# Tuning a minibinder against a plant glycine hydroxymethyltransferase

A threonine sat at the edge of this target's binding site, offering its backbone to the binder's N-terminal tail. The target was glycine hydroxymethyltransferase from Pentapetalae, possibly just one domain of it, and the binder was a 64-residue miniprotein. Every structure and binding effect here came from computation, with nothing measured.

Target sequence: MILKTRSTSLFFHNHQIGALAVGLKQAASPAFKAYAKQVRANAVAVGKYLMSKDYTIVTGGTENHLVLWDLRPLGLTGNKVEKLCDLCHITLNKNAVFGDSSALSPGGVRIGTPAMTSRGLLEKDFEQIAEFLHRAVTITLKIQTEHGKPLNDFNKGLVNNKEIEELKADVEKFASSFDMPGFSVSDMKYKD

Starting binder: RIMLNPQASDDPDVRRYAAILDQILSKFFDPKMEPIPGAEEDPELKRLFDELEATAEKYERRNQ

Modelled complex:
Amino acid sequence: MILKTRSTSLFFHNHQIGALAVGLKQAASPAFKAYAKQVRANAVAVGKYLMSKDYTIVTGGTENHLVLWDLRPLGLTGNKVEKLCDLCHITLNKNAVFGDSSALSPGGVRIGTPAMTSRGLLEKDFEQIAEFLHRAVTITLKIQTEHGKPLNDFNKGLVNNKEIEELKADVEKFASSFDMPGFSVSDMKYKD
Amino acid sequence: RIMLNPQASDDPDVRRYAAILDQILSKFFDPKMEPIPGAEEDPELKRLFDELEATAEKYERRNQ
């Protein structure tokens, strides 16, 4: 039986970058190799979850720490999803997808897994993150349908939105469980 | 907060750390996240890790 373990290398909630960097001094180190493989496993988990919802996921080619989500089939833009996610305390990056020449209205979002993997999150945790992203896109679509596509009209739907507040509360509750001291990088799935 | 893009952080050391880590994973690891041949002896990769460590140490010193 393979048990899921959460691991952080010292002080992730306050010093998360520094503690991980000290433990991962070189590319050949067993700890960094395990970290890199966990980053990939987590990106695969996000991608699989989102594809199970019939979303269009663009693989990152040689960059298997990234999931590129094409929002164009949904009639959405990356900036709307990015803005709604930020209100829910999810930081992600809008991204131009293939064939999209405008950085001002990118057709997708980029999801990177290294930062939360550094905090000890594993595949099941990233499945939950992908579920939050699915909820965020669902709410974004609902607001656009009710208020319209123009950004000024869309933004009116963000104000005092109960679904956004509910998602934010769930996100904050989930994220707070990873600020606990005592988790270790050595508990990662892809050890030495 | 769920951080799926630390390069959007308000903290410049977090942004720099994230950017360096992205370069390491993108340039020196294959799709299976194994180091590419010669990566472990590549001076550019060593420089990136040194810079990653220096950025982390700067962040820790500032937050002590």

That threonine was the target's T91, and beside it the binder's I2 and L4 lay against hydrophobic side chains. The binder's two helices and their connecting loop covered another patch, around the target's F32. Each new design mutated the best one so far, the working design.

## Design 1: R1I+L4P+A8V

Predicted affinity fell after R1I+L4P+A8V. In the binder's tail, L4 had hydrogen-bonded to the backbone of the target's T91 and G112 and nestled against L92, I111, I129 and L133. Proline, lacking an amide hydrogen, kept none of this. The pose shifted and I1 took over much of that site, giving up R1's salt bridge to the target's D86. V8 made no lasting contact.

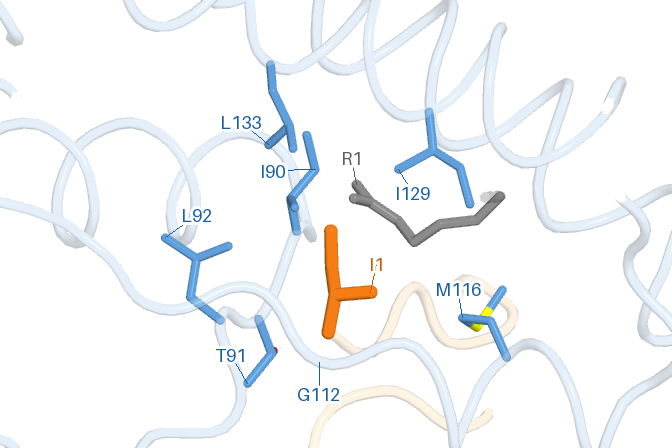
R1I near the target's I90, L92 and G112, with the old binder overlaid on the new pose (old side chain gray, new orange, target residues blue). In every panel, a dashed line is a polar contact in that particular model; only those that persist from model to model count as bonds in the text.

## Design 2: R1E+E34K+E53D

R1E+E34K+E53D pushed predicted binding sharply downward, leaving no reliable pose. The binder's R1 had paired with the target's D86, and its loop residue E34 with the target's K37, so both reversals may have turned attraction into repulsion. E53D also shortened a helix 2 side chain that had rested on the target's K25.

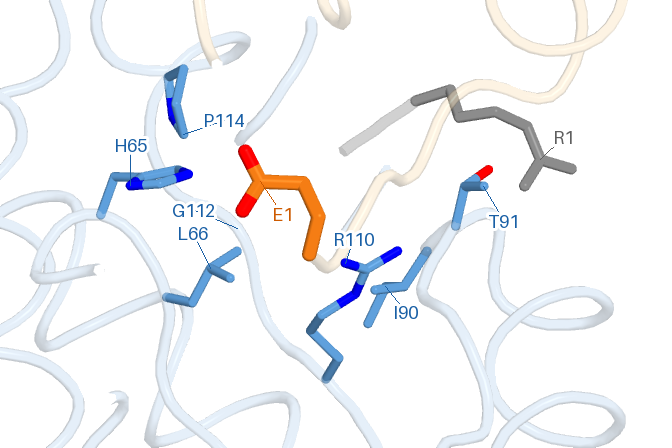
R1E overlaid on the earlier pose, near the target's I90, T91 and R110.

## Design 3: I24K+M33L+A56E

With I24K+M33L+A56E in place, the binder was expected to bind far worse, and could not be placed with confidence. Its helices gained charges where I24 had touched the target's F32 and A56 its I17, both greasy partners. In the loop, branched leucine may also have fitted poorly where flexible M33 had lain along the target's A36, K37 and R40.

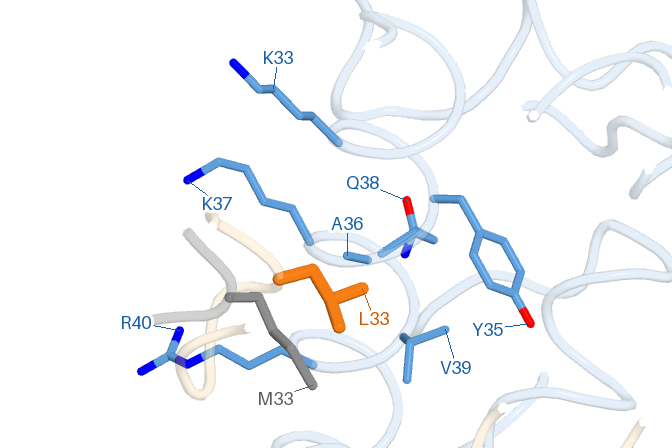
M33L overlaid on the earlier pose, near the target's A36, K37 and R40.

## Design 4: R1F+N5H+A8K

After R1F+N5H+A8K, computed affinity was about the same, and the starting design stayed. The tail slid, costing position 1 its salt bridge to the target's D86. H5 now bonded to the backbone of the target's H89 instead of T91, and K8 leaned on H89. The binder's I2 picked up the target's I111, G112 and L133, perhaps offsetting the losses.

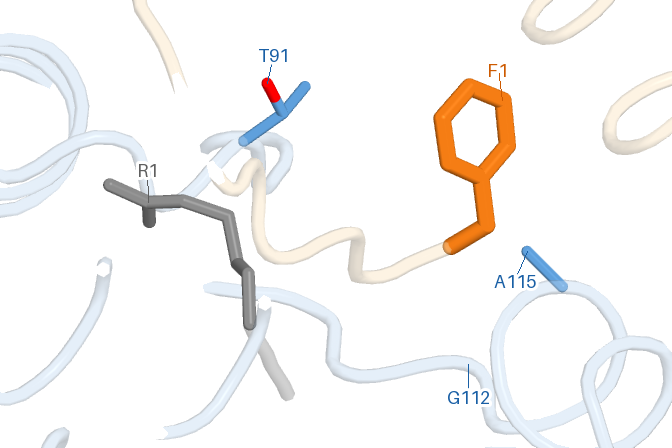
R1F near the target's T91, G112 and A115, with the old binder overlaid on the new pose.

## Design 5: A8K+L25F+E60A

The A8K+L25F+E60A variant was predicted to bind more strongly and became the working design. Where A8 had only grazed the target's T91, K8 formed a salt bridge with E82 and a hydrogen bond to the L92 backbone. In helix 1, F25 kept leucine's contacts with the target's F32 and H65 and added Y35 and A36, as a broad ring could. Either may explain the gain; position 60 hardly met the target.

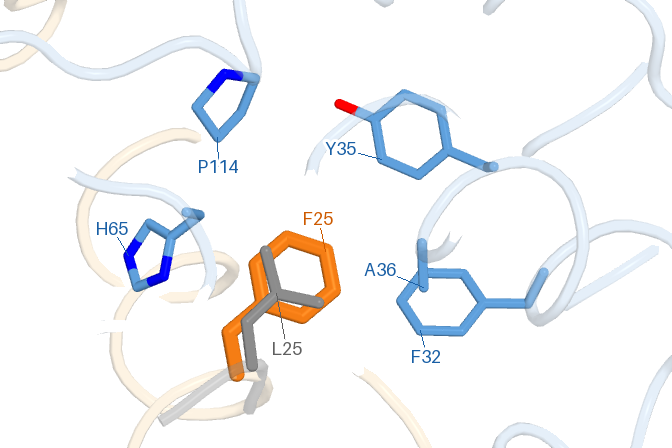
L25F among the target's F32, Y35, A36 and H65.

## Design 6: L4H+P31T+M33Y

L4H+P31T+M33Y seemed highly unfavorable to predicted binding, and no dependable pose emerged. Polar histidine probably suited L4's hydrophobic site poorly. The binder's loop also lost rigid P31, whose backbone had bonded to the target's R40, and gained a bulky ring where M33 had fitted against the target's A36, V39, R40 and N64.

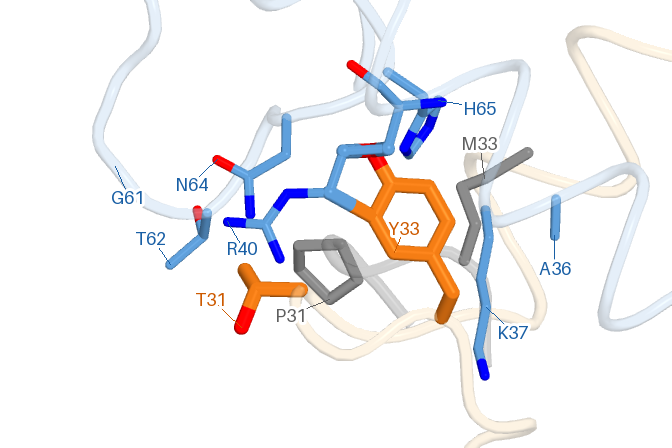
M33Y and P31T near the target's A36, R40 and N64.

## Design 7: F25L+K32D+M33G

Modelled affinity dropped after F25L+K32D+M33G. Returning to leucine cost binder position 25 its contact with the target's Y35, and G33 merely brushed the surface that methionine had covered. Position 32 stayed marginal. New backbone hydrogen bonds from the binder to the target's R40 apparently could not replace the lost packing.

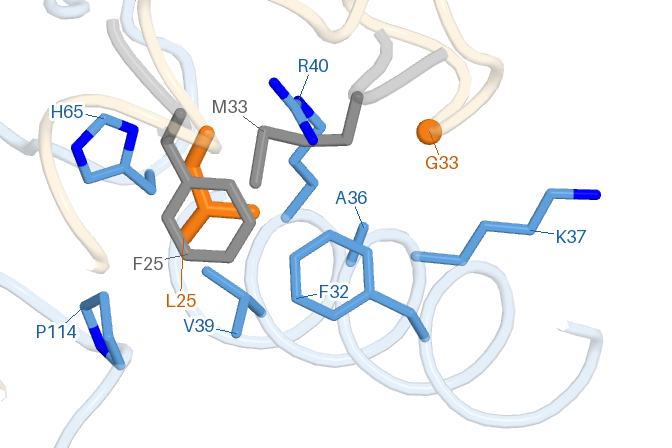
F25L and M33G near the target's F32, A36, V39 and R40.

## Design 8: F29L+P35V

F29L+P35V left predicted binding roughly where it was, and neither mutation was kept. In the binder's loop, L29 held on to the target's F32 but let go of A27 and A36, while V35 traded the target's K33 for F32. The binder's E34 lost its salt bridge too, so this stretch appeared to tolerate some rearrangement.

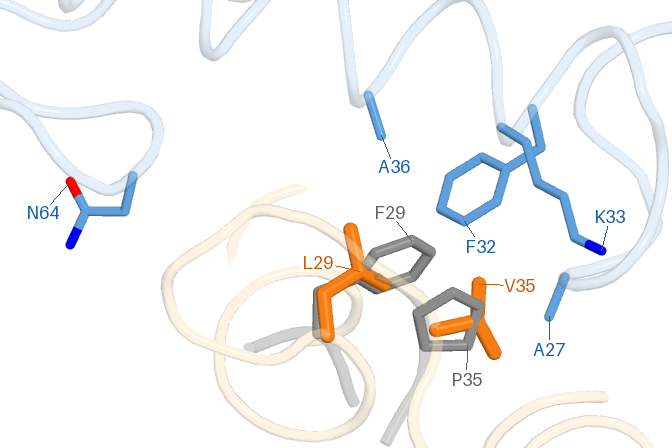
F29L and P35V around the target's A27, F32, K33 and A36.

## Design 9: I2Y+L21G+P35V

With I2Y+L21G+P35V, the prediction was for much weaker binding, with no trustworthy pose. Tyrosine may have been too large for I2's site among the target's I90, I129, F132 and F174. Glycine removed L21's packing on the target's F32 and Y35 and could have loosened helix 1. P35V, tolerated in design 8, was a less likely cause.

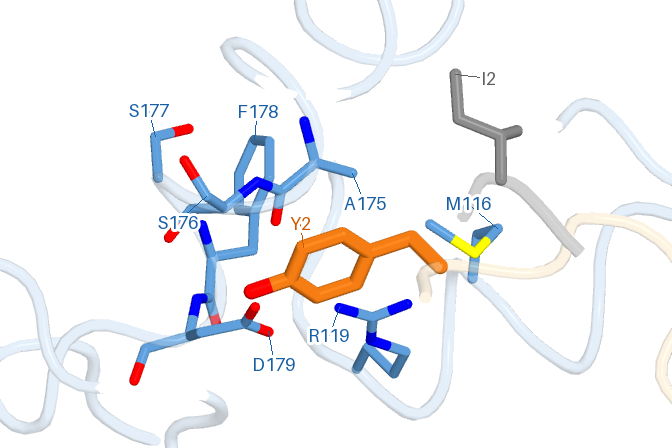
I2Y overlaid on the earlier pose, near the target's M116, R119 and F178.

## Design 10: L21A+P35V+F49I

After L21A+P35V+F49I, predicted affinity was far lower and the pose was uncertain. The binder's L21 and F49 had both pressed on the target's F32, one from each helix, and shrinking them together plausibly left that ring poorly covered. Alanine favors helices, so at position 21 lost bulk was a likelier problem than flexibility.

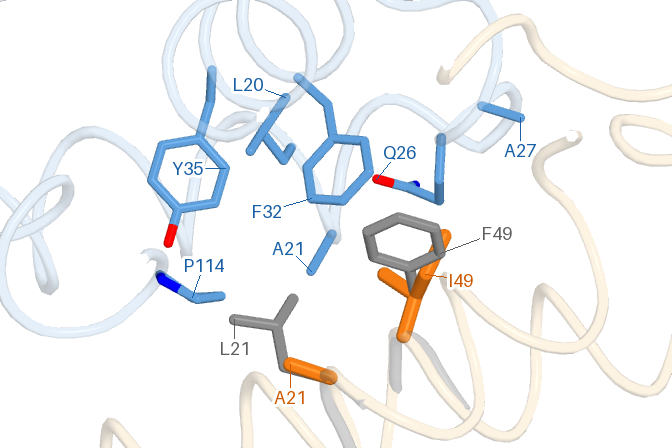
F49I and L21A overlaid on the earlier pose, around the target's Q26, F32 and Y35.

## Design 11: D22P+E40D

In the D22P+E40D variant, the computed bond with the target was much weaker. P22 lost aspartate's hydrogen bond to the target's H65, and proline probably distorted helix 1, where L21 came off the target's F32. In the loop, D40 still touched the target's A28, making it the less obvious suspect.

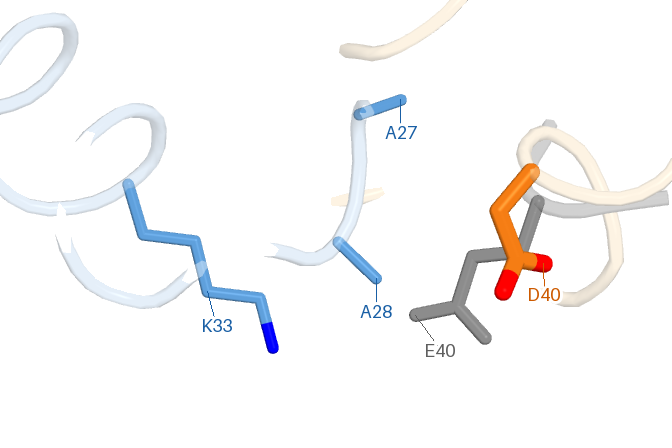
E40D beside the target's A27, A28 and K33.

## Design 12: N5A+E34D+F49M

N5A+E34D+F49M appeared favorable to predicted binding, and all three were carried forward. The binder's A5 kept the backbone bond to the target's T91, which needs no particular side chain, and D34 preserved the salt bridge to K37. Flexible M49 retained phenylalanine's contacts with the target's Q26 and F32 and added K25. Such small changes did not clearly explain the gain.

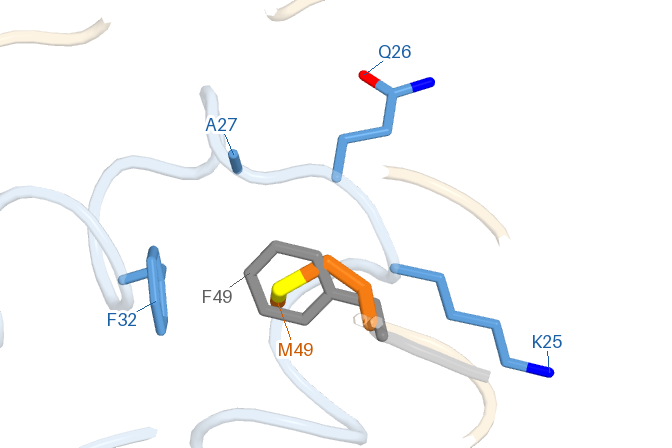
F49M against the target's K25, Q26, A27 and F32.

## Design 13: L4Y+Y17N+E53K

Predicted affinity was reduced after L4Y+Y17N+E53K. The binder's Y4 kept all of leucine's contacts, adding the target's I90 and a hydrogen bond to the I129 backbone, though its neighbor I2 lost F174, possibly through crowding. N17 still touched the target's I17. K53 left the target's K25, as like charges might.

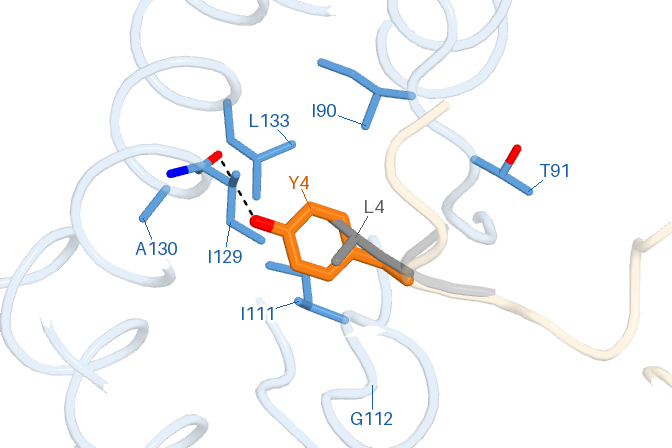
L4Y among the target's I90, I111, I129 and L133.

## Design 14: L21M+K32D+E53D

L21M+K32D+E53D drove modelled binding steeply downward, with no convincing pose. The binder's L21 had fitted against the target's F32, Y35 and P114, and even hydrophobic methionine may have lacked the shape for it. Still, K32 had bonded through its backbone to the target's K37 and E53 had touched K25, so either aspartate could have contributed.

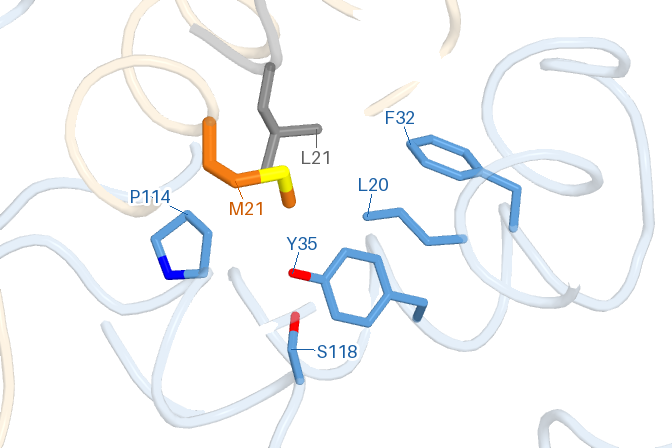
L21M near the target's F32, Y35 and P114.

## Design 15: Q7E+E53Q

With Q7E+E53Q in place, the binder was predicted to bind better, and this became the working design. In the tail, Q7 had only skimmed the target's N93 and R110, whereas E7 hydrogen-bonded to the former and formed a salt bridge with the latter. Q53 drifted off the target's K25, so the new charge pair was the likelier source of the gain.

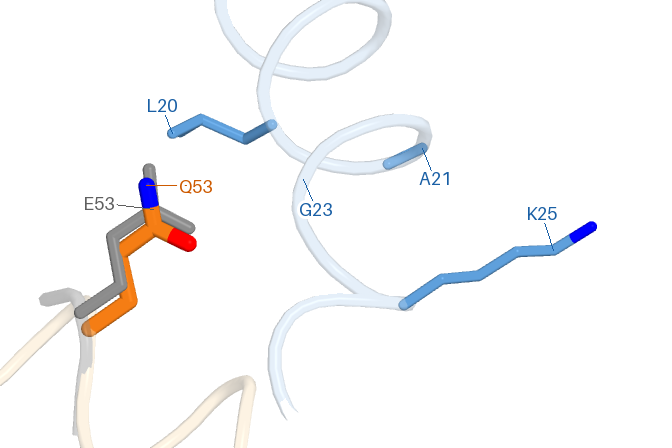
E53Q near the target's A21, G23 and K25.

## Design 16: F25Y+K32S+L52K

After F25Y+K32S+L52K, expected affinity was far lower. The binder's Y25 lost the target's Y35, perhaps because its hydroxyl fitted poorly there, while S32 kept the backbone bond to the target's K37. Position 52 had hardly touched the target, though lysine might have disturbed the binder's own packing. The contacts did not account for so large a drop.

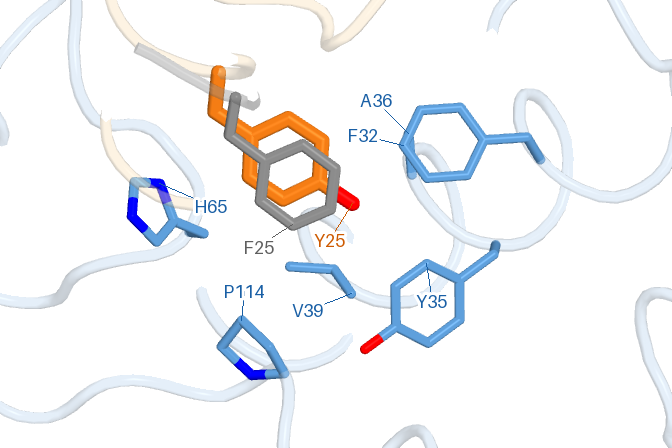
F25Y among the target's F32, Y35, A36 and H65.

## Design 17: M3V+L4K

The M3V+L4K variant had a much weaker predicted hold on the target. K4 abandoned leucine's hydrophobic site and backbone bonds, touching only the target's T91, probably because burying a charge is costly. The tail slipped: V3 took over some of I2's former contacts, including the target's V171 and F174, and the binder's R1 traded D86 for D179.

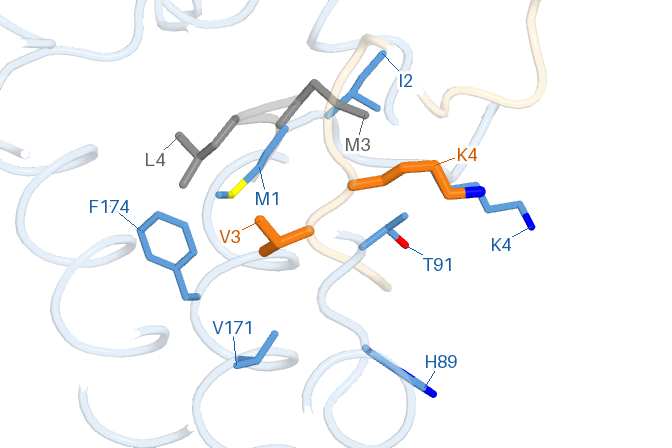
L4K and M3V near the target's H89, T91, V171 and F174, with the old binder overlaid on the new pose.

## Design 18: E7S+K32M+D50L

E7S+K32M+D50L looked strongly unfavorable to predicted binding. Short, neutral S7 lost the links to the target's N93 and R110, and the tail shifted, pulling the binder's R1 from the target's D86. In the loop, M32 swapped a backbone bond to the target's K37 for packing on R40. Position 50 made no stable contact before or after.

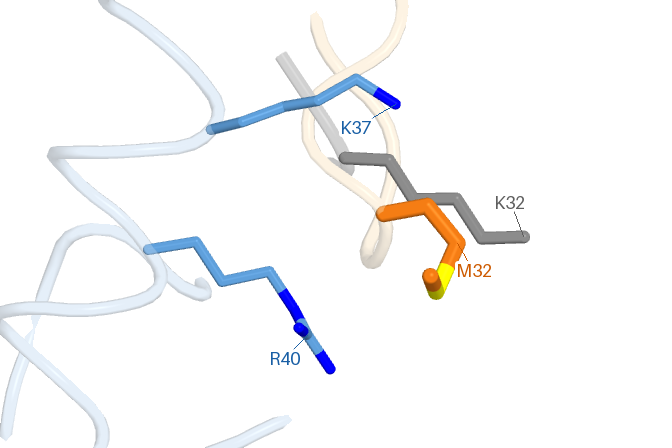
K32M beside the target's K37 and R40.

## What this target wants

Design 15 was the best overall, combining N5A+Q7E+A8K+L25F+E34D+F49M+E53Q+E60A. It had a confidently modelled interface and was predicted to bind far better than the start.

Final binder: RIMLAPEKSDDPDVRRYAAILDQIFSKFFDPKMDPIPGAEEDPELKRLMDELQATAEKYARRNQ

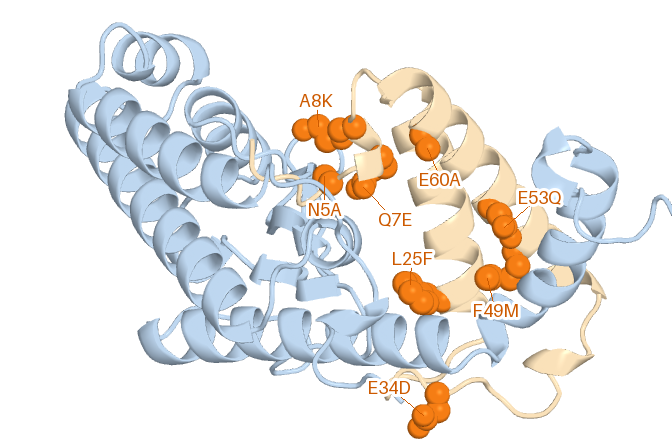
The final complex, with the target pale blue, the binder pale orange and side chains that differ from the start as orange spheres.

The predictions favored a binder tail whose backbone paired with the target's H89, T91 and G112, with aliphatic I2 and L4 filling the neighboring hydrophobic sites. Complementary charges flanked them: the binder's R1, E7 and K8 met the target's D86, R110 and E82, respectively.

Around the target's F32, they favored hydrophobic cover from the binder's L21, I24, F25 and M49. Nearby, the binder's D22 hydrogen-bonded to the target's H65, flexible M33 lay against A36 and R40, and an acid at binder position 34 faced K37. Binder positions 29 and 35 tolerated other hydrophobic residues.

They argued against proline in the paired tail or helix 1, charged or polar residues in hydrophobic sites, reversed salt bridges, and replacing L4, L21 or M33. Since mutations always came in groups, each of these preferences remained an inference.